# Varying a minibinder against hydroxymethylglutaryl-CoA lyase

The target is hydroxymethylglutaryl-CoA lyase from Rhizoctonia solani.

Target sequence: MNRLPDVRYPVLVPNMKGLDTLLDLLATTKLEPTAQPLTNEIAVFTAASDGFNKANTNATVKESLQRLAPVVQKALENNLRVRGYVSTVITCPYDGTTEPQRVREVTKELIQMGCYEVSLGDTVGTGTPESMKRMLNEVVKDTKVELLAAHVGFGGVGQLGI

Starting binder sequence: SDERREEYLQTLRENIERAKELVARIEAGDEEARRELDELSDETFEIYLQAAVEFPDQPSLAEFSQLQYQFLVLSDPYYQ

The predicted pose of the binder on its target:
């Protein structure tokens, strides 16, 4: 009858080195019975635009997804579920307006590589109900709405849990 | 304790400020600043994980994640 708290806030993992560091820590924490469980979930992130990904990860969208796929695979093999975050879903500060078809493709790829949910973020905050609806209508052509979440703003990373 | 939690937050904020200084040096052509930023990035991620282990409540994790993401935004754009 032990009711341990579920830790559901994902740990932000930027790359394979970050994942390996987390896995080592989780293995060590199991040996310290007074420590609370950290998490069974990670978050990975990419932008929907090449300009934003180059500014944040020195990679195109395609290269970013290629780098994330093995990270997601390894997390799943280690019993971590993965949430994907997509930034710049409406506007990119470098590339301008983001085409909804691009967001659809990135979201589909994250789900296919094994993310259980994708959070869509209007990084610049220029979205309107109309532009958000247009983007979402495109995304749901490939991805069930139940697998989608939304977040707003760039500097509000702690709000990614929407 | 709240004092330890604030120490983690302060360290993450200080590392963000150090990253800004290193980025400026990288932009000025200082190749050693790139190595220093890589080392700071590894250190900052370990601090973030340790903070998450010690303070696993959702408000604390949200704050640590916000600062870690700010660090990553600063540190990654200049790999060209």

All structures here are computed, and the effect of each mutation is inferred from those predictions rather than measured.

## 1. Pro56 to Glu, Ser65 to Thr

Changing the binder's Pro56 to Glu and Ser65 to Thr is predicted to destabilize the complex. Pro56 lies in a loop with no consistent target contact, while Ser65, on helix 3, rests against the target's Tyr9. The variant cannot be placed reliably, so lost loop rigidity and crowding by the branched threonine are both only possibilities. The starting design remains the baseline.

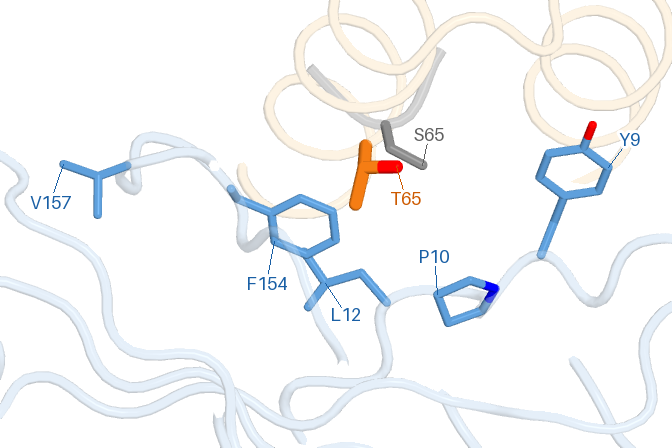
Ser65 to Thr near the target's Tyr9, Pro10 and Leu12, with the old side chain gray, the new one orange and target residues blue. Dashes in these pictures mark polar contacts in a single prediction; a bond that most other predictions lack is treated as absent in the text.

## 2. Phe45 to Ser, Glu46 to Ala, Gln80 to His

With Phe45 to Ser, Glu46 to Ala and Gln80 to His, computed binding stays about level. The binder's Phe45, on helix 2, covers the target's Pro14, Gly18 and Thr21; Glu46 only grazes Thr21, and Gln80 has no regular partner. The contacts do not explain why losing the ring costs so little, and the new pose is too uncertain to show that it is dispensable. The baseline stands.

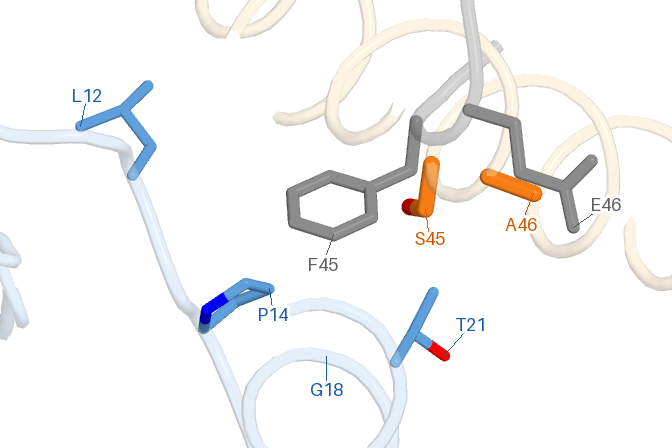
Phe45 to Ser and Glu46 to Ala, with the target's Leu12, Pro14, Gly18 and Thr21.

## 3. Gln80 to His

Gln80 to His on its own scores about the same as the baseline. This is the binder's last residue, and neither side chain keeps a hold on the target, which probably accounts for the indifference. The mutation is not kept.

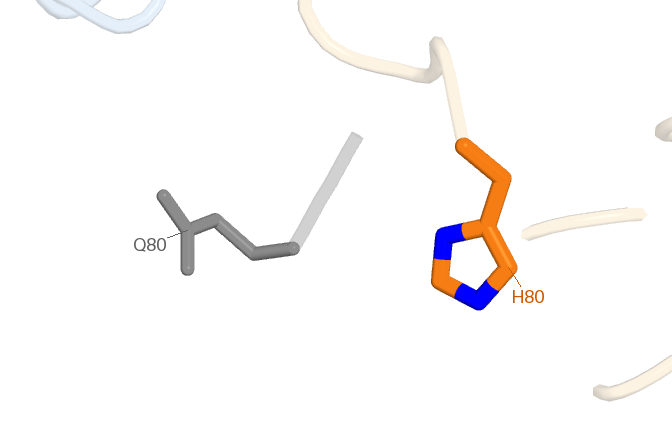
Gln80 to His, with the old binder laid onto the new pose and no target residue near enough to draw.

## 4. Val73 to Met, Gln80 to Thr

The variant carrying Val73 to Met and Gln80 to Thr is predicted to bind better. On helix 3, Val73 lay against the target's Phe154, whereas the longer methionine reaches Asn56. The pose shifts, adding contacts from the binder's Tyr48 to the target's Leu12 and from Tyr69 to Leu160. Thr80 still has no lasting contact, so Met73 is the likelier cause, though it is not tested alone. Both mutations enter the baseline.

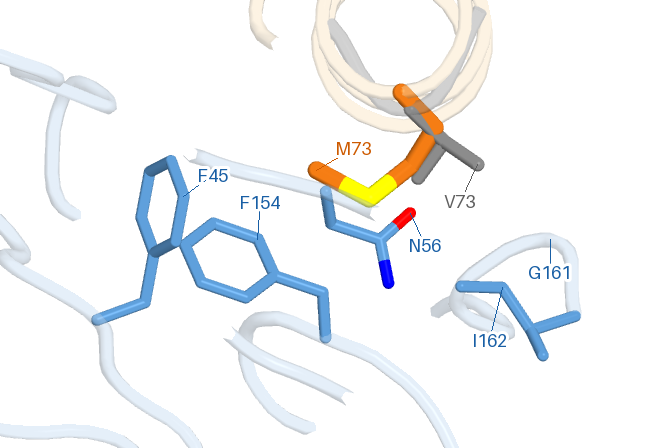
Val73 to Met among the target's Phe45, Asn56 and Phe154.

## 5. Tyr48 to Ala, Leu61 to Ala, Pro77 to Ala

Together, Tyr48 to Ala, Leu61 to Ala and Pro77 to Ala are disfavored by the calculation. In the baseline, Tyr48 on helix 2 lies over the target's Val11 and Leu12 and hydrogen-bonds to the Leu12 backbone. On helix 3, Leu61 meets the target's Tyr9 and Pro77 meets Asn56. Alanine presumably gives up surface at all three sites, but no dependable pose emerges and the losses cannot be separated. None is retained.

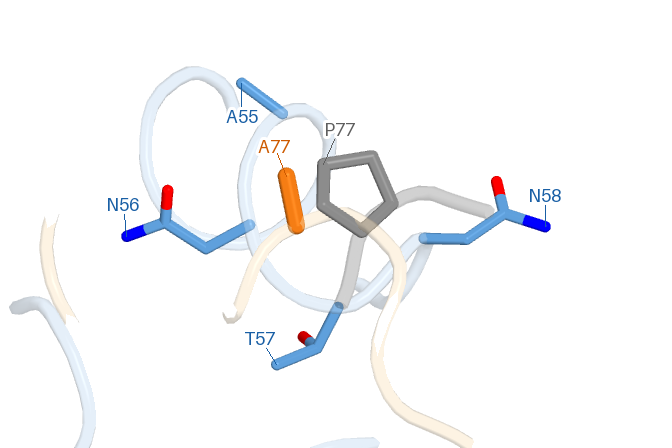
Pro77 to Ala beside the target's Ala55, Asn56, Thr57 and Asn58.

## 6. Tyr48 to Phe

Tyr48 to Phe sends computed binding sharply down. Phenylalanine keeps the ring that contacts the target's Val11 and Leu12 and lacks only the hydroxyl, yet the binder's placement becomes uncertain. The natural inference is that the hydrogen bond to the Leu12 backbone anchors helix 2. A backbone polar group covered by a binder needs a partner, and a bare ring is a poor one. Tyr48 stays.

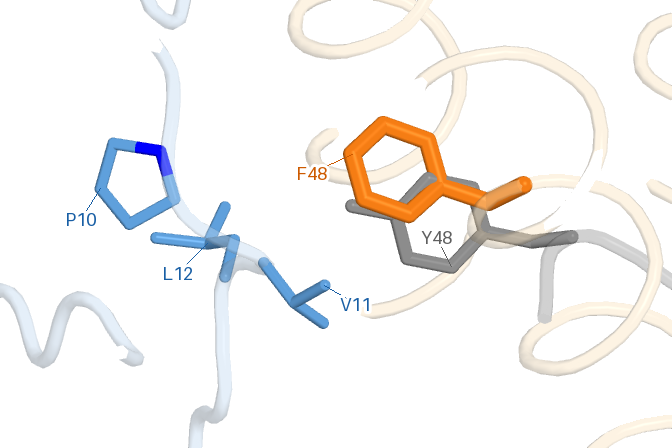
Tyr48 to Phe next to the target's Pro10, Val11 and Leu12.

## 7. Asp42 to Tyr, Tyr48 to Lys, Tyr69 to Met

The combination of Asp42 to Tyr, Tyr48 to Lys and Tyr69 to Met scores far below the baseline. It removes Asp42's salt bridge to the target's Lys17, the Tyr48 side chain at Val11 and Leu12, and the Tyr69 ring that sits against the target's Leu12, Phe45 and Leu160. The model settles on no clear arrangement. Losing Tyr48 could suffice, given variant 6, so we learn little about the other two positions. The baseline is unchanged.

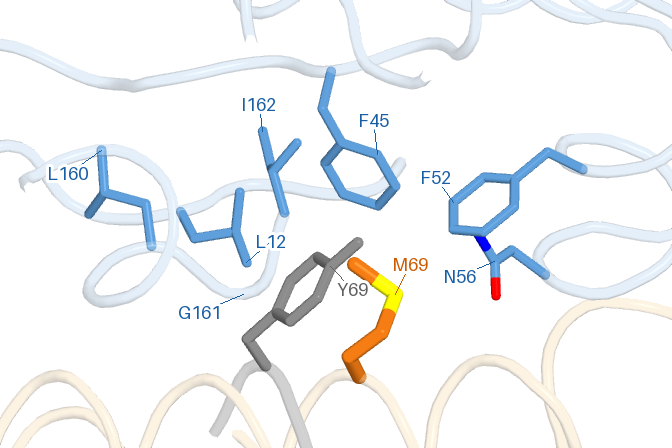
Tyr69 to Met, with target residues including Leu12, Phe45 and Leu160.

## 8. Phe45 to Gln, Leu49 to Glu

Mutating the binder's Phe45 to Gln and Leu49 to Glu is predicted to weaken binding. These helix 2 residues had covered a target helix, Phe45 at Gly18 and Thr21, and Leu49 at Thr21, Leu22 and Leu25. The variant adopts a different pose, in which Gln45 has no stable partner and Glu49 forms a salt bridge with the target's Arg3. That charge pair apparently does not repay the lost nonpolar packing, and both mutations are dropped.

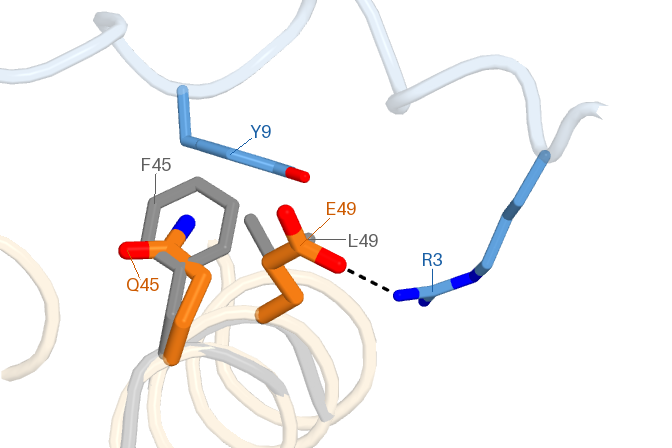
Leu49 to Glu and Phe45 to Gln near the target's Arg3 and Tyr9, with the old binder laid onto the new pose.

## 9. Asp76 to Met

Asp76 to Met is predicted to stabilize the complex greatly. The aspartate, late in helix 3, only brushed the target's Asn56 and Thr57, while methionine settles against the target's Pro14, Phe45 and Thr57. A long, flexible, nonpolar side chain suits that largely hydrophobic patch, and it probably also spares the cost of partly burying a carboxylate. Met76 joins the baseline.

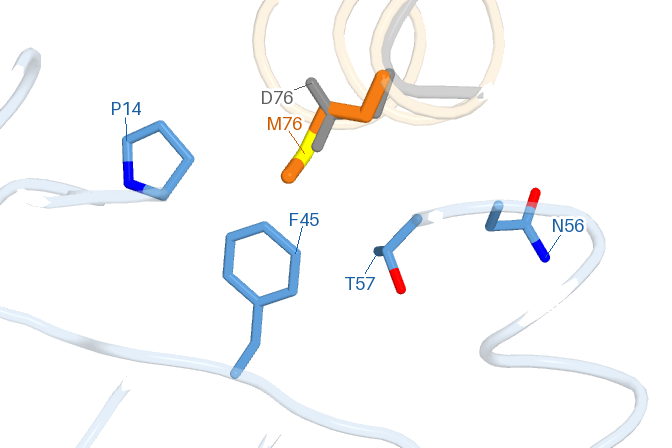
Asp76 to Met, with the target's Pro14, Phe45, Asn56 and Thr57.

## 10. Phe45 to Tyr

Changing the binder's Phe45 to Tyr raises computed binding. The ring keeps its contacts with the target's Pro14, Gly18 and Thr21, and the residue now hydrogen-bonds to the Leu12 backbone as well. The binder's Val53 also picks up a contact with the target's Leu25. As at position 48, a hydroxyl seems to add a directional link to backbone without sacrificing packing. Tyr45 is carried forward.

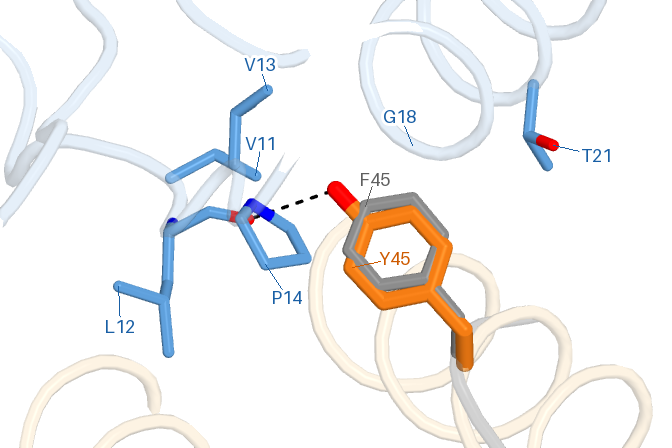
The binder's Phe45 to Tyr beside the target's Leu12, Pro14, Gly18 and Thr21.

## 11. Gln58 to Arg

Gln58 to Arg leaves predicted binding essentially unchanged. The glutamine, near the start of helix 3, leans on the target's Tyr9, while arginine makes only glancing contact with Val7 and Tyr9. The new charge finds no salt bridge, and this edge position seems to tolerate either polar residue. The baseline keeps Gln58.

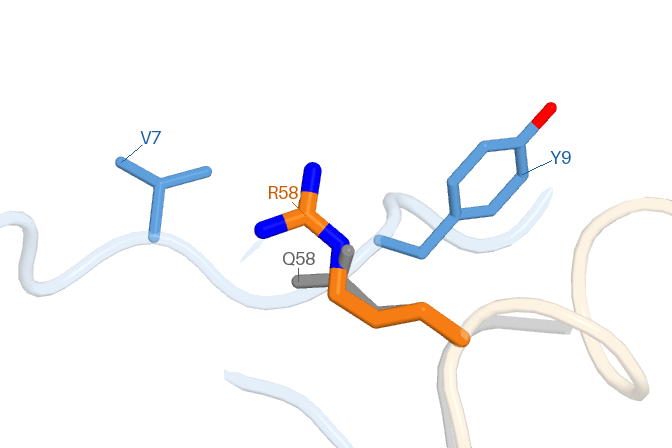
Gln58 to Arg near the target's Val7 and Tyr9.

## 12. Leu72 to Gly, Met76 to Glu

Leu72 to Gly with Met76 to Glu is strongly disfavored by the calculation. Leu72 had packed against the target's Leu12, Pro14 and Phe45, and glycine holds none of them. Glu76 trades methionine's packing for a hydrogen bond to the target's Asn15. The pose moves, and the binder's Val53, Met73 and Lys-free helix end at Pro77 lose contacts with the target's Leu25, Phe45 and Ala55, respectively. One polar bond seems a poor exchange for this hydrophobic cluster, and glycine may also loosen helix 3. Neither mutation is kept.

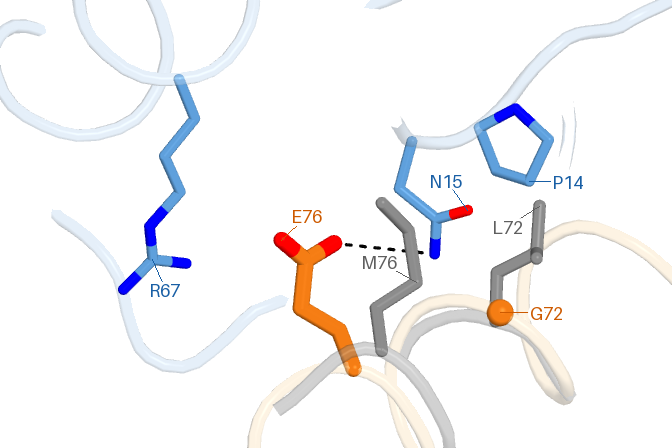
Met76 to Glu and Leu72 to Gly, with the target's Pro14, Asn15 and Arg67 and the old binder laid onto the new pose.

## 13. Met73 to Pro

Met73 to Pro is predicted to bind much worse. Methionine by now touches both Phe45 and Asn56 of the target, and proline keeps only Asn56. The binder's Ala62 also loses the target's Tyr9, and Pro77 loses Ala55. Proline cannot donate a helical backbone hydrogen bond, so distortion of helix 3 would plausibly explain losses so far apart. Met73 remains.

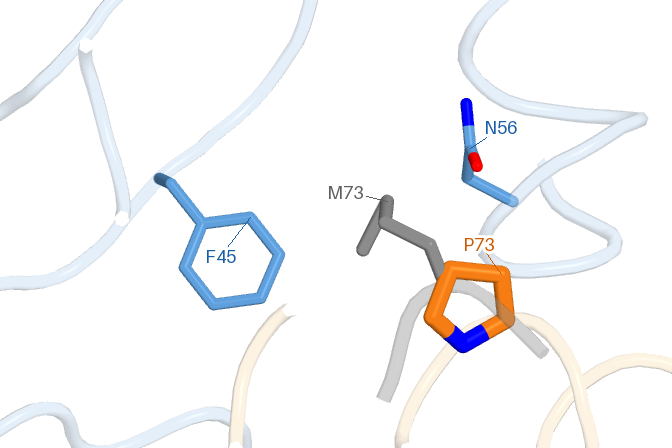
Met73 to Pro beside the target's Phe45 and Asn56.

## 14. Tyr48 to His, Val53 to Asn, Met76 to Ala

Computed binding falls steeply with Tyr48 to His, Val53 to Asn and Met76 to Ala. Histidine may be too short to make tyrosine's bond to the target's Leu12. Asparagine puts a polar group where valine met Leu25 and Leu38, and alanine is unlikely to span the target's Pro14, Phe45 and Thr57. With three changes and no trustworthy pose, these explanations remain conjecture. The baseline holds.

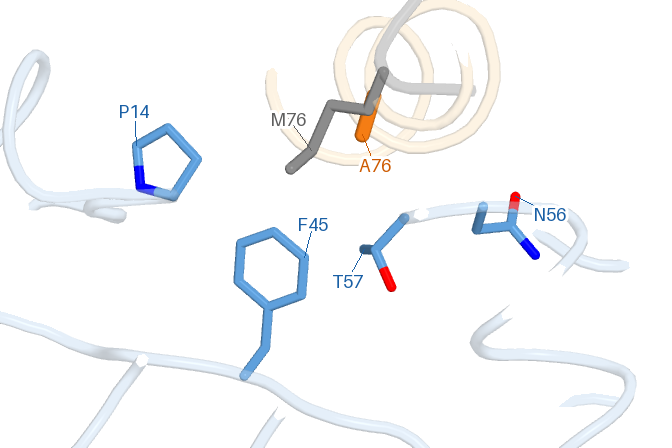
Met76 to Ala, with the target's Pro14, Phe45, Asn56 and Thr57.

## 15. Leu61 to Met, Gln68 to Leu, Pro77 to Lys

The helix 3 mutations Leu61 to Met, Gln68 to Leu and Pro77 to Lys together score above the baseline. Met61 keeps the contact with the target's Tyr9, and Leu68 offers the target's Leu12 a more hydrophobic partner than glutamine. Pro77 had rested on the target's Ala55 and Asn56, whereas Lys77 forms a backbone-to-backbone hydrogen bond with Asn56, so its charge may be incidental. No mutation can be credited individually, and all three are adopted.

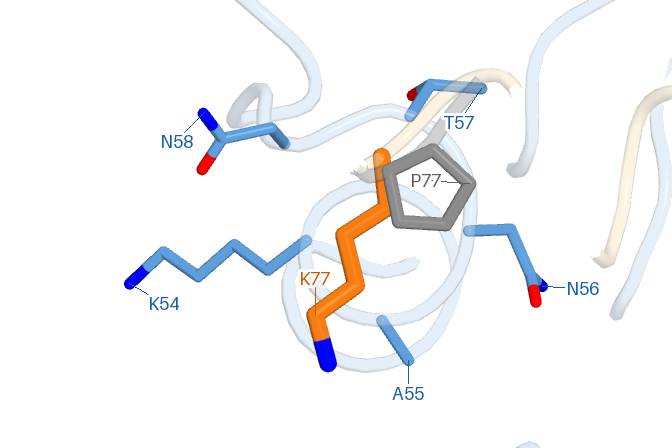
Pro77 to Lys along the target's Lys54 to Asn58.

## The resulting design and the target's preferences

Variant 15 is the best design overall, predicted to bind far better than the start, with a confidently modelled interface. It carries Tyr45, Met61, Leu68, Met73, Met76, Lys77 and Thr80.

Final binder sequence: SDERREEYLQTLRENIERAKELVARIEAGDEEARRELDELSDETYEIYLQAAVEFPDQPSMAEFSQLLYQFLMLSMKYYT

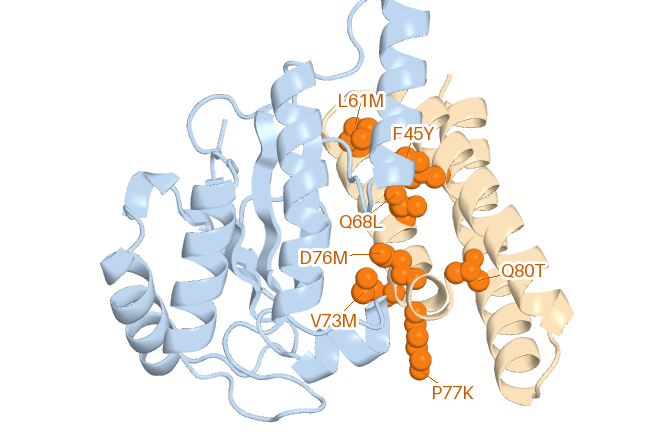
The final complex, with the target pale blue, the binder pale orange and side chains that differ from the start as orange spheres.

On binder helix 2, the predictions favor tyrosines at 45 and 48, each packing its ring on the target and hydrogen-bonding to the Leu12 backbone. Single mutations support the hydroxyl at both sites. Nonpolar Leu49 and Val53 cover the target's Leu22, Leu25 and Leu38, and Asp42 pairs with Lys17, although these three are changed only alongside others.

On helix 3, the predictions favor a hydrophobic face, above all methionine at 76 against the target's Pro14, Phe45 and Thr57. The binder's Tyr69, Leu72 and Met73 complete the cluster around the target's Phe45. With less direct evidence, Met61 suits the target's Tyr9, Leu68 suits Leu12, and the backbone at 77 can bond to Asn56. Positions 58 and 80 appear tolerant of the substitutions tried.

The calculations argue against removing the Tyr48 hydroxyl, placing proline at 73, and putting small or acidic residues into the cluster at 72 and 76. In these models, a new salt bridge or hydrogen bond does not make up for lost hydrophobic packing.